Target, a fibronectin type-III domain of human usherin: SQLAPTVHSVKSTSVELSWSEPVNPNGKIIRYEVIRRCFEGKAWGNQTIQADEKIVFTEYNTERNTFMYNDTGLQPWTQCEYKIYTWNSAGHTCSSWNVVRTLQA

Starting design, an 84-residue helical minibinder: SAARRRFRRLLRRLGRALEAQGTDDRRAERMLRRLQRRARAGGPVDEIKDLADDVITYLKAHRLTKTRAVRQLLIAIGKVLESQ

Computed backbone of the complex, before any changes:
Amino acid sequence: SQLAPTVHSVKSTSVELSWSEPVNPNGKIIRYEVIRRCFEGKAWGNQTIQADEKIVFTEYNTERNTFMYNDTGLQPWTQCEYKIYTWNSAGHTCSSWNVVRTLQA
Amino acid sequence: SAARRRFRRLLRRLGRALEAQGTDDRRAERMLRRLQRRARAGGPVDEIKDLADDVITYLKAHRLTKTRAVRQLLIAIGKVLESQ
């Protein structure tokens, strides 16, 4: 299965991630997708922060054992969560979410 | 239980809403059918939650949440799962 990405560096507007090939892939891996959801919220009040899941990076060079991605353009002081979709010809498997919070500006 | 019946109803409504939206994504169709089958069989709650999270994530990440009906149904499904 696919493990969640590892967070190496957290800044106010960026997060540096890595991930590894799955331990037991079911078939040839054709790509990885890095999925992000950030909970950009109100600075005040009890309103629920809405998440916006999106593909922020697709890695097609799957012959490596480990991979890196520096996610930029984030809002300061924002909770963001990352998971990996790992694709083969039959479909995808997914990791769990890794949770981070960007630093204050 | 009442929560399980509501969840199954929401999944049926999601299927219809995706069809009305004109969704042409076979992976999304297979994922939703799998989730519907597991919900009907009454499998472990954690398994159903994981499958539901994957469906919601897939639909959002692949831009298959084009109508308000679909978006509102995903919110409702999420809330039922949180109550479990």

The site lies mostly on the target's β-strands. It presents aromatic side chains (Tyr85, Trp87, His92, Trp97), aliphatic ones (Ile35, Ile55) and charged ones (Arg37, Glu53, Lys83), and the binder meets them with its second and third helices. All structures here are computer models, and the effects on binding are predicted from them rather than measured. Each mutant is made from the current lead, initially the starting design, and compared with it.

Problem. Binder Arg27, in helix 2, rests against target Gly91 and His92 and hydrogen-bonds to the histidine's backbone and side chain. Is the interaction likely to be reinforced by mutating arginine 27 to lysine?

Solution. No, it is predicted to be badly undermined, and the mutant cannot be placed reliably on the target. Lysine keeps the charge, so the broad guanidinium group probably matters for its shape and hydrogen bonding.

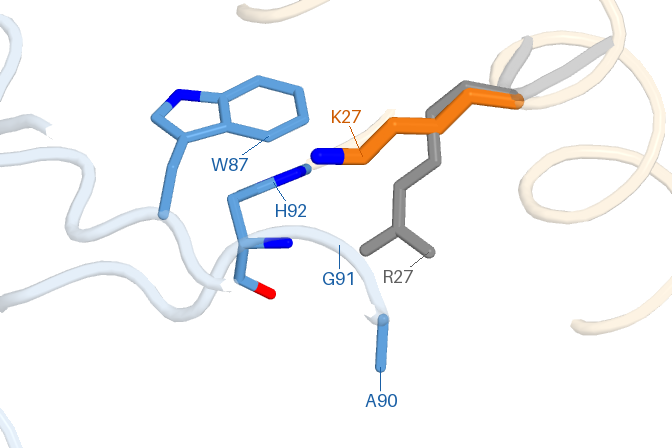
Arginine 27 (gray) to lysine (orange), overlaid on the lead's pose, with target Trp87, Ala90, Gly91 and His92 in blue. Only one of the repeated predictions is pictured each time, with dashes for its possible hydrogen bonds; the description keeps to bonds found in a majority of the models.

Problem. Binder Asp54, in helix 3, hydrogen-bonds to target Tyr85 and His92. Briefly, what does aspartate 54 to alanine do to binding?

Solution. It severely impairs predicted binding, and no dependable model of the complex emerges. A methyl group cannot accept hydrogen bonds as a carboxylate does, which likely removes a polar anchor.

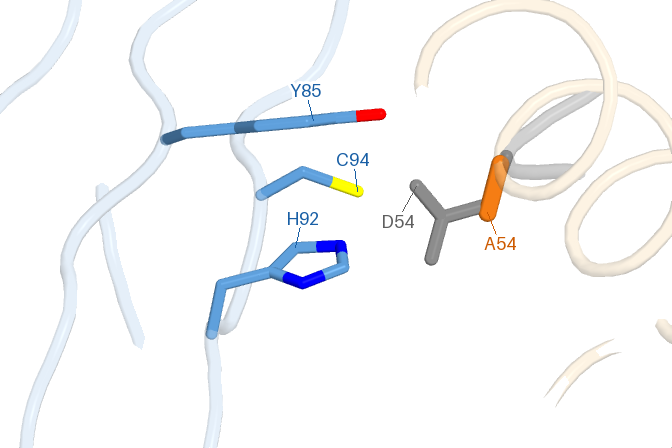
Aspartate 54 to alanine, overlaid on the lead's pose, with target Tyr85, His92 and Cys94.

Problem. Binder Ala61, in helix 3, sits against target Ile35. Would ordering the alanine 61 to threonine mutant give me a better binder than I have now?

Solution. No, a much worse one is predicted, with an uncertain binding mode. Threonine may be a poor fit because it brings a hydroxyl to a nonpolar contact.

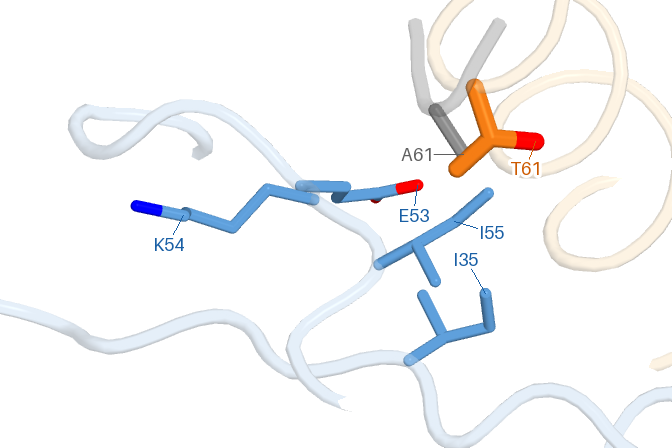
Alanine 61 to threonine, with target Ile35, Glu53, Lys54 and Ile55.

Problem. Binder Thr57, in helix 3, lies against target Trp97. Estimate whether threonine 57 to tyrosine improves, impairs or maintains binding.

Solution. It is expected to impair binding greatly. The model settles on no clear arrangement, plausibly because a phenol ring is too large for the space beside Trp97.

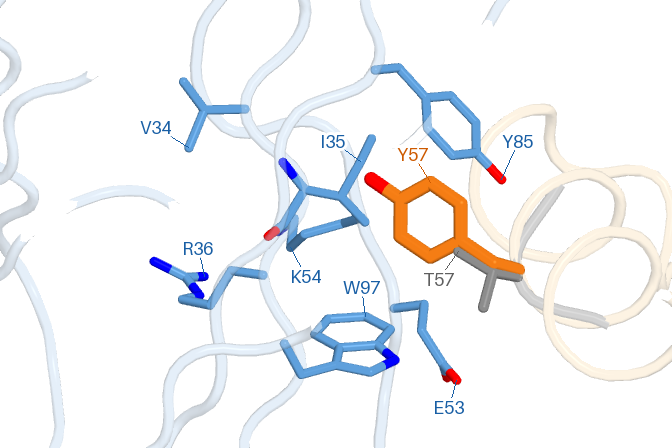
Threonine 57 to tyrosine, overlaid on the lead's pose, with target residues including Ile35, Glu53, Tyr85 and Trp97.

Problem. Binder His62, in helix 3, only grazes target Glu33, Ile55, Tyr85 and Trp87. Gain, loss or no change from histidine 62 to leucine?

Solution. A large predicted loss, leaving the binder's placement in doubt. Such light contacts do not explain an effect of this size.

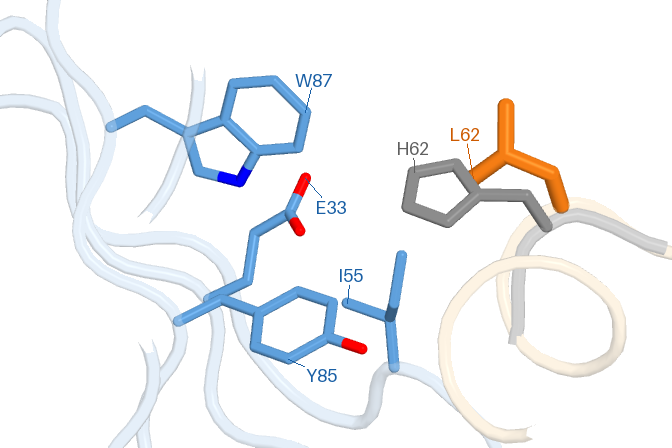
Histidine 62 to leucine, overlaid on the lead's pose, with target Glu33, Ile55, Tyr85 and Trp87.

Problem. Binder Arg27 contacts target Gly91 and His92, hydrogen-bonding to the latter. Is arginine 27 to tyrosine likely to reinforce the interaction?

Solution. Yes, the modelled interaction is strongly reinforced, and this mutant becomes the current lead. Tyr27 retains those contacts, including the bonds to the backbone and side chain of His92, and adds packing against target Trp87. A rigid ring with a polar tip seems well suited to this aromatic patch. Elsewhere, binder Thr57 gains a hydrogen bond to target Glu53, binder Ala61 trades target Ile35 for Ile55, and binder Tyr58 loses its packing against His92.

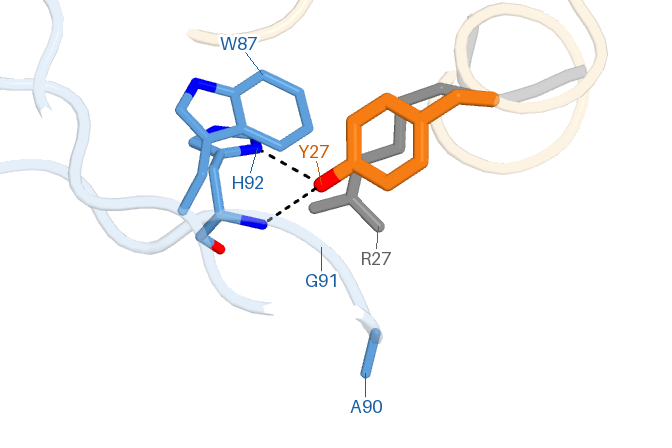
Arginine 27 to tyrosine, with target Trp87, Ala90, Gly91 and His92.

Problem. Binder Lys60, in helix 3, lies along target Glu53 and forms a salt bridge with it. In brief, how does lysine 60 to glutamate affect binding?

Solution. It sharply impairs computed binding, and no trustworthy complex results. Reversing the charge presumably turns attraction to Glu53 into repulsion.

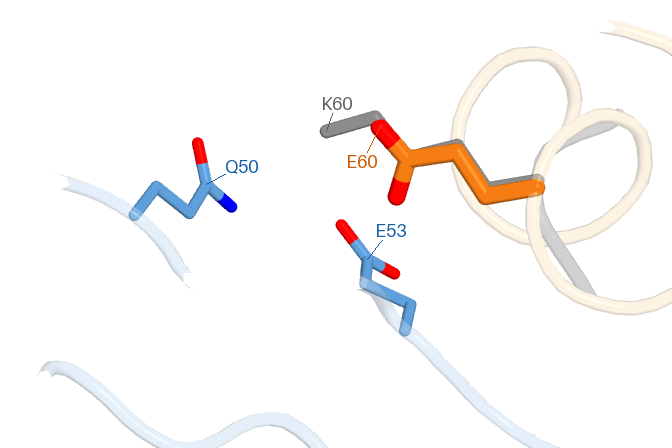
Lysine 60 to glutamate, overlaid on the lead's pose, with target Gln50 and Glu53.

Problem. Binder Thr57 now hydrogen-bonds to target Glu53 and nestles against Glu53 and Trp97. Would threonine 57 to serine give me a better binder?

Solution. No, the prediction is a far worse binder with no well-defined position on the target. Serine keeps the hydroxyl, so threonine's methyl group probably supplies packing or orients that hydroxyl. Together with the tyrosine result, this suggests a narrow tolerance for size.

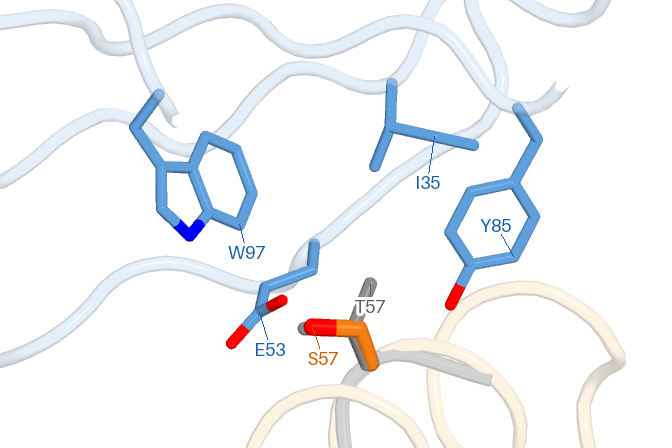
Threonine 57 to serine, overlaid on the lead's pose, with target Ile35, Glu53, Tyr85 and Trp97.

Problem. Binder Met31, in helix 2, leans on target His92. Estimate whether methionine 31 to histidine improves, impairs or maintains binding.

Solution. It is predicted to impair binding heavily. His31 still touches His92 and adds a hydrogen bond to it, but binder Tyr27 loses its packing and hydrogen bonds with that residue. Gains by binder Tyr58, Ala61 and His62, with target His92, Ile35 and Glu33 respectively, do not compensate. The new histidine may compete with Tyr27 for the same partner.

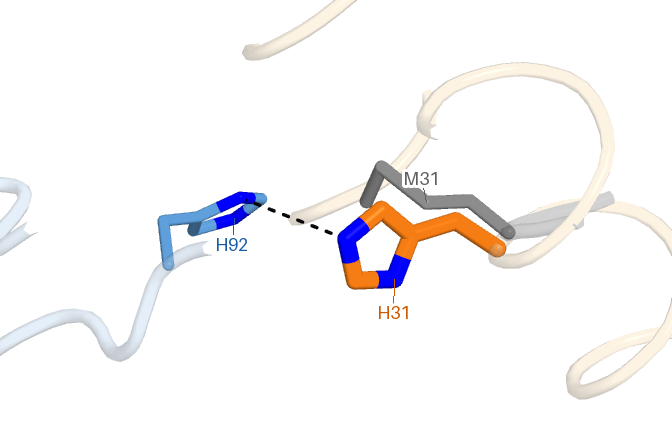
Methionine 31 to histidine, with target His92.

Problem. Binder Arg30, in helix 2, hydrogen-bonds to the backbone of Ala90 in a target loop. Gain, loss or no change from arginine 30 to lysine?

Solution. Essentially no predicted change, so the lead keeps arginine. Lys30 merely brushes Ala90, while binder Ala61 picks up contact with target Lys54. The backbone bond appears to contribute little.

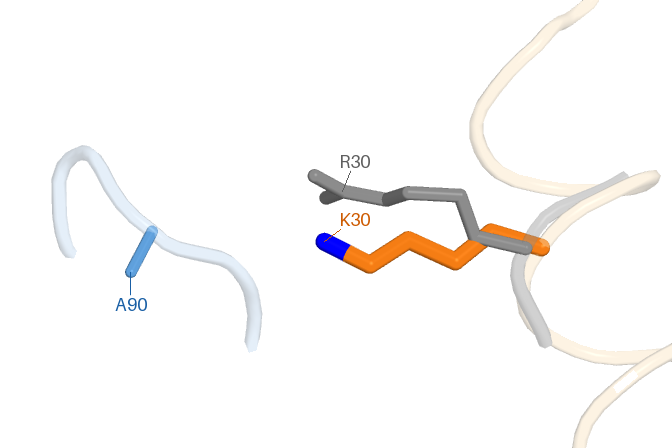
Arginine 30 to lysine, with target Ala90.

Problem. Binder Tyr58, in helix 3, presses against target Trp87. Is the interaction likely to be reinforced by tyrosine 58 to histidine?

Solution. No, it is expected to be greatly undermined, and the modelled placement is unreliable. The smaller, more polar imidazole probably covers the tryptophan less well than a tyrosine ring does.

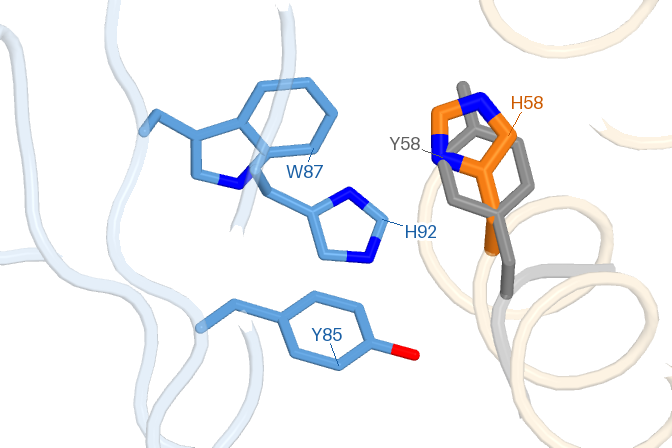
Tyrosine 58 to histidine, with target Tyr85, Trp87 and His92.

Problem. In the current lead, binder Ala61 touches target Ile55. Briefly, what does alanine 61 to isoleucine do to binding?

Solution. It improves predicted binding, and the mutant, which also carries Tyr27, becomes the current lead. Ile61 contacts target Ile35, Glu53, Lys54, Ile55 and Tyr85. Binder Asp54 gives up a backbone hydrogen bond to Tyr85, and binder His62 its packing against Ile55, but the fuller nonpolar fit apparently outweighs this. Isoleucine is β-branched like threonine, so threonine's poor showing in the starting design more likely reflects polarity than branching.

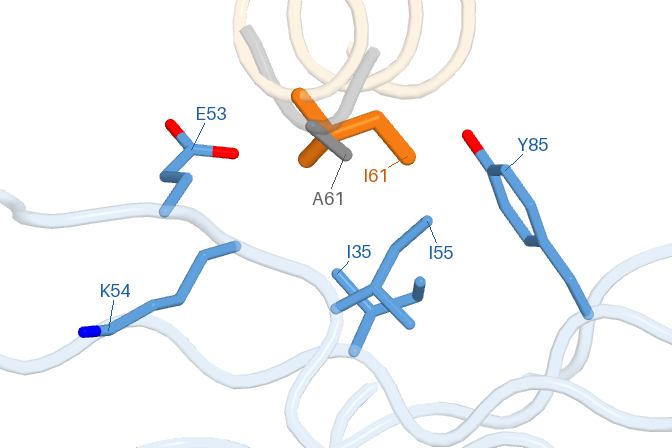
Alanine 61 to isoleucine, with target Ile35, Glu53, Lys54, Ile55 and Tyr85.

Problem. Binder Arg30 still bonds to the backbone of target Ala90. Would ordering arginine 30 to asparagine get me a better binder?

Solution. No, a roughly equivalent one is predicted, and the lead is unchanged. Asn30 makes no lasting contact with the target, which suggests that neither the bond nor the positive charge is needed here.

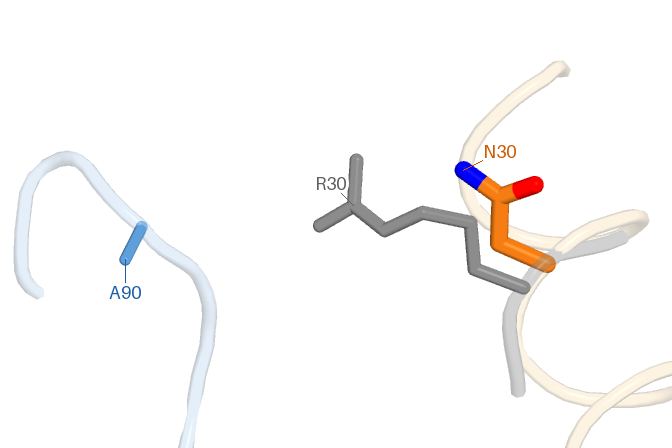
Arginine 30 to asparagine, with target Ala90.

Problem. Binder Tyr27 fits against target Trp87, Gly91 and His92 and hydrogen-bonds to His92. Estimate whether tyrosine 27 to phenylalanine improves, impairs or maintains binding.

Solution. It is computed to impair binding severely. Phe27 touches target Trp87, Ala90 and Gly91 but no longer engages His92. Binder Asp54 also loses its packing against target Tyr85, and binder Thr57 its bond to target Glu53. Only a hydroxyl has been removed, so its link to His92 is probably central to tyrosine's value.

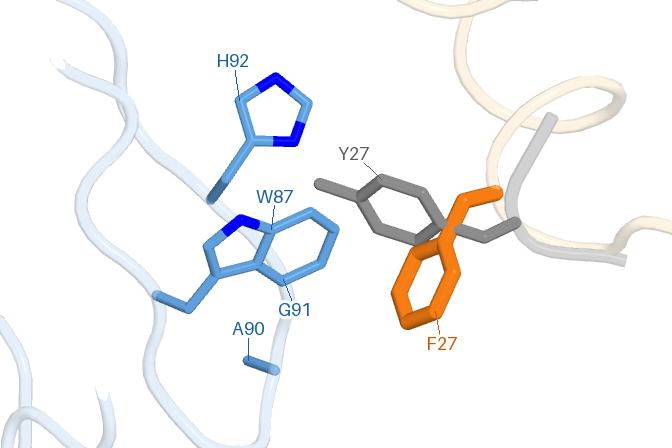
Tyrosine 27 to phenylalanine, with target Trp87, Ala90, Gly91 and His92.

Problem. Binder Glu82, in helix 4, makes glancing contact with target Thr48. Gain, loss or no change from glutamate 82 to glycine?

Solution. No appreciable change is predicted, and the mutation is not carried forward. Gly82 has no consistent target partner, as seems reasonable for a position at the fringe of the interface.

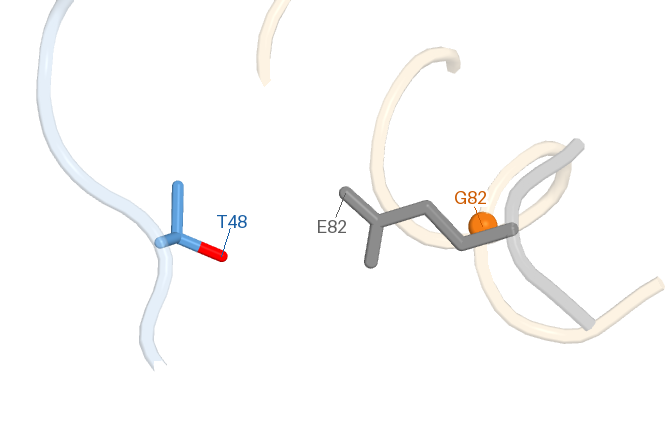
Glutamate 82 to glycine, with target Thr48.

Problem. Binder Met31 remains against target His92. Is methionine 31 to phenylalanine likely to reinforce the interaction?

Solution. No, the predicted interaction is left about as it is, and methionine stays. Phe31 also rests on His92. Binder Glu82 gains a hydrogen bond to target Thr48, while binder Arg30, Asp53 and Thr57 lose polar links to target Ala90, Lys83 and Glu53 respectively. A ring evidently fits, so histidine's drawback here is more likely its polarity.

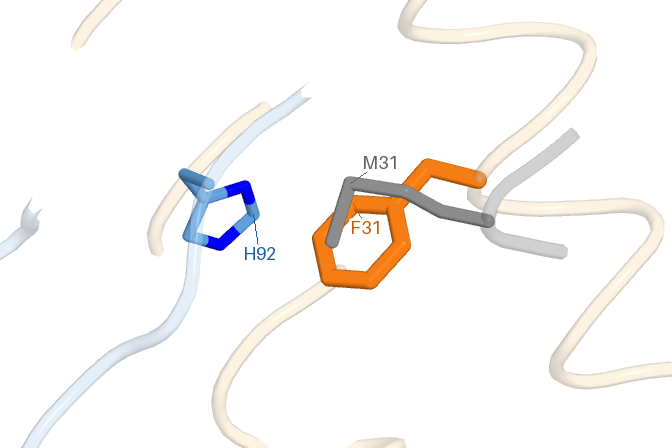
Methionine 31 to phenylalanine, with target His92.

Problem. Binder Tyr27 spans target Trp87, Gly91 and His92, with hydrogen bonds to His92. Briefly, with binder Ile61 in place, how does tyrosine 27 to arginine affect binding?

Solution. It greatly impairs modelled binding. Arg27 touches the same residues and makes equivalent hydrogen bonds, so its own contacts do not explain the gap. Binder Tyr58 regains His92, while binder Arg30 loses its bond to target Ala90 and binder Thr57 its packing against target Trp97. Perhaps the flexible arginine seats the binder less precisely.

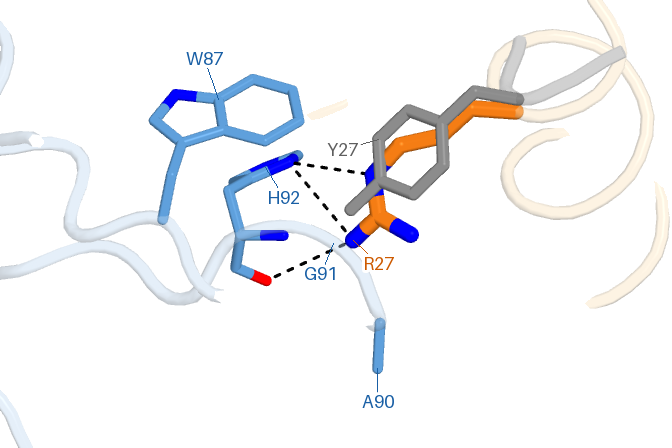
Tyrosine 27 to arginine, with target Trp87, Ala90, Gly91 and His92.

Problem. Binder Asp54 hydrogen-bonds to target Tyr85 and His92 and also lies against Tyr85. Would aspartate 54 to tyrosine give me a better binder than I have now?

Solution. No, a far worse binder is expected, with no convincing bound arrangement. Tyrosine, like alanine, lacks the carboxylate that probably anchors this position, and its bulk may also crowd the target's rings.

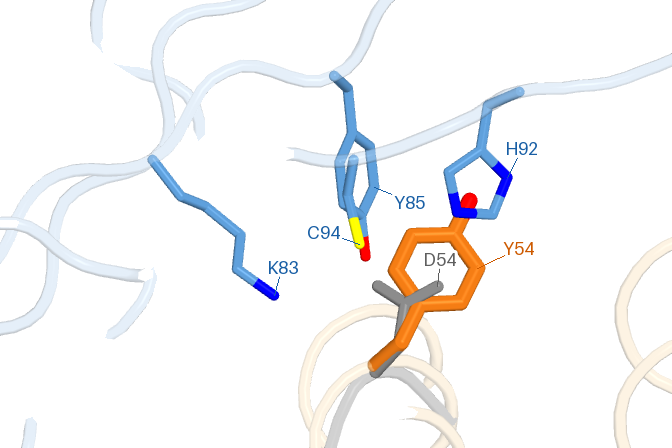
Aspartate 54 to tyrosine, overlaid on the lead's pose, with target Lys83, Tyr85, His92 and Cys94.

The best design overall carries arginine 27 to tyrosine and alanine 61 to isoleucine. It is predicted to bind far better than the starting design, and its interface is modelled with confidence.

Final design: SAARRRFRRLLRRLGRALEAQGTDDRYAERMLRRLQRRARAGGPVDEIKDLADDVITYLKIHRLTKTRAVRQLLIAIGKVLESQ

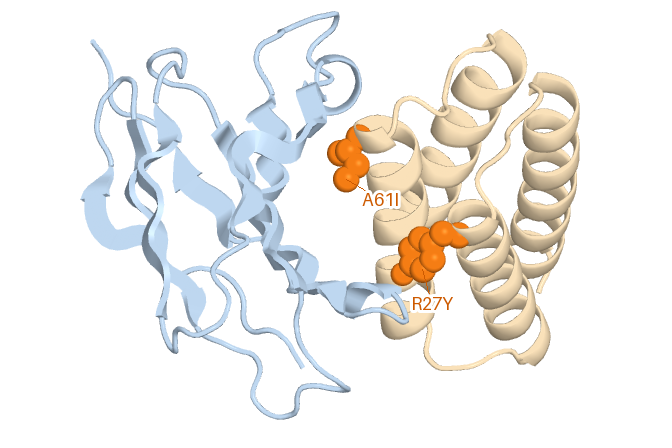
The final complex, with the target pale blue, the binder pale orange and the mutated side chains, Tyr27 and Ile61, as orange spheres.

On binder helix 2, the predictions favor tyrosine at 27, with a ring for target Trp87 and a hydroxyl for target His92, over phenylalanine, arginine or lysine. Beside it, position 31 does better with nonpolar methionine or phenylalanine than with histidine. Position 30, like 82 in helix 4, tolerates the mutations tried.

On helix 3, they favor aspartate at 54 for target Tyr85 and His92, threonine at 57 between target Glu53 and Trp97, tyrosine at 58 against target Trp87, a positive charge at 60 for Glu53, and isoleucine at 61 for the nonpolar patch around target Ile35 and Ile55. Binder Asp53 forms salt bridges with target Arg37 and Lys83 and a hydrogen bond to Trp97, though no mutant tests its importance. The predictions argue against removing the carboxylate at 54, enlarging or shrinking 57, placing a smaller polar ring at 58, reversing the charge at 60, adding a hydroxyl at 61, or replacing His62 with leucine.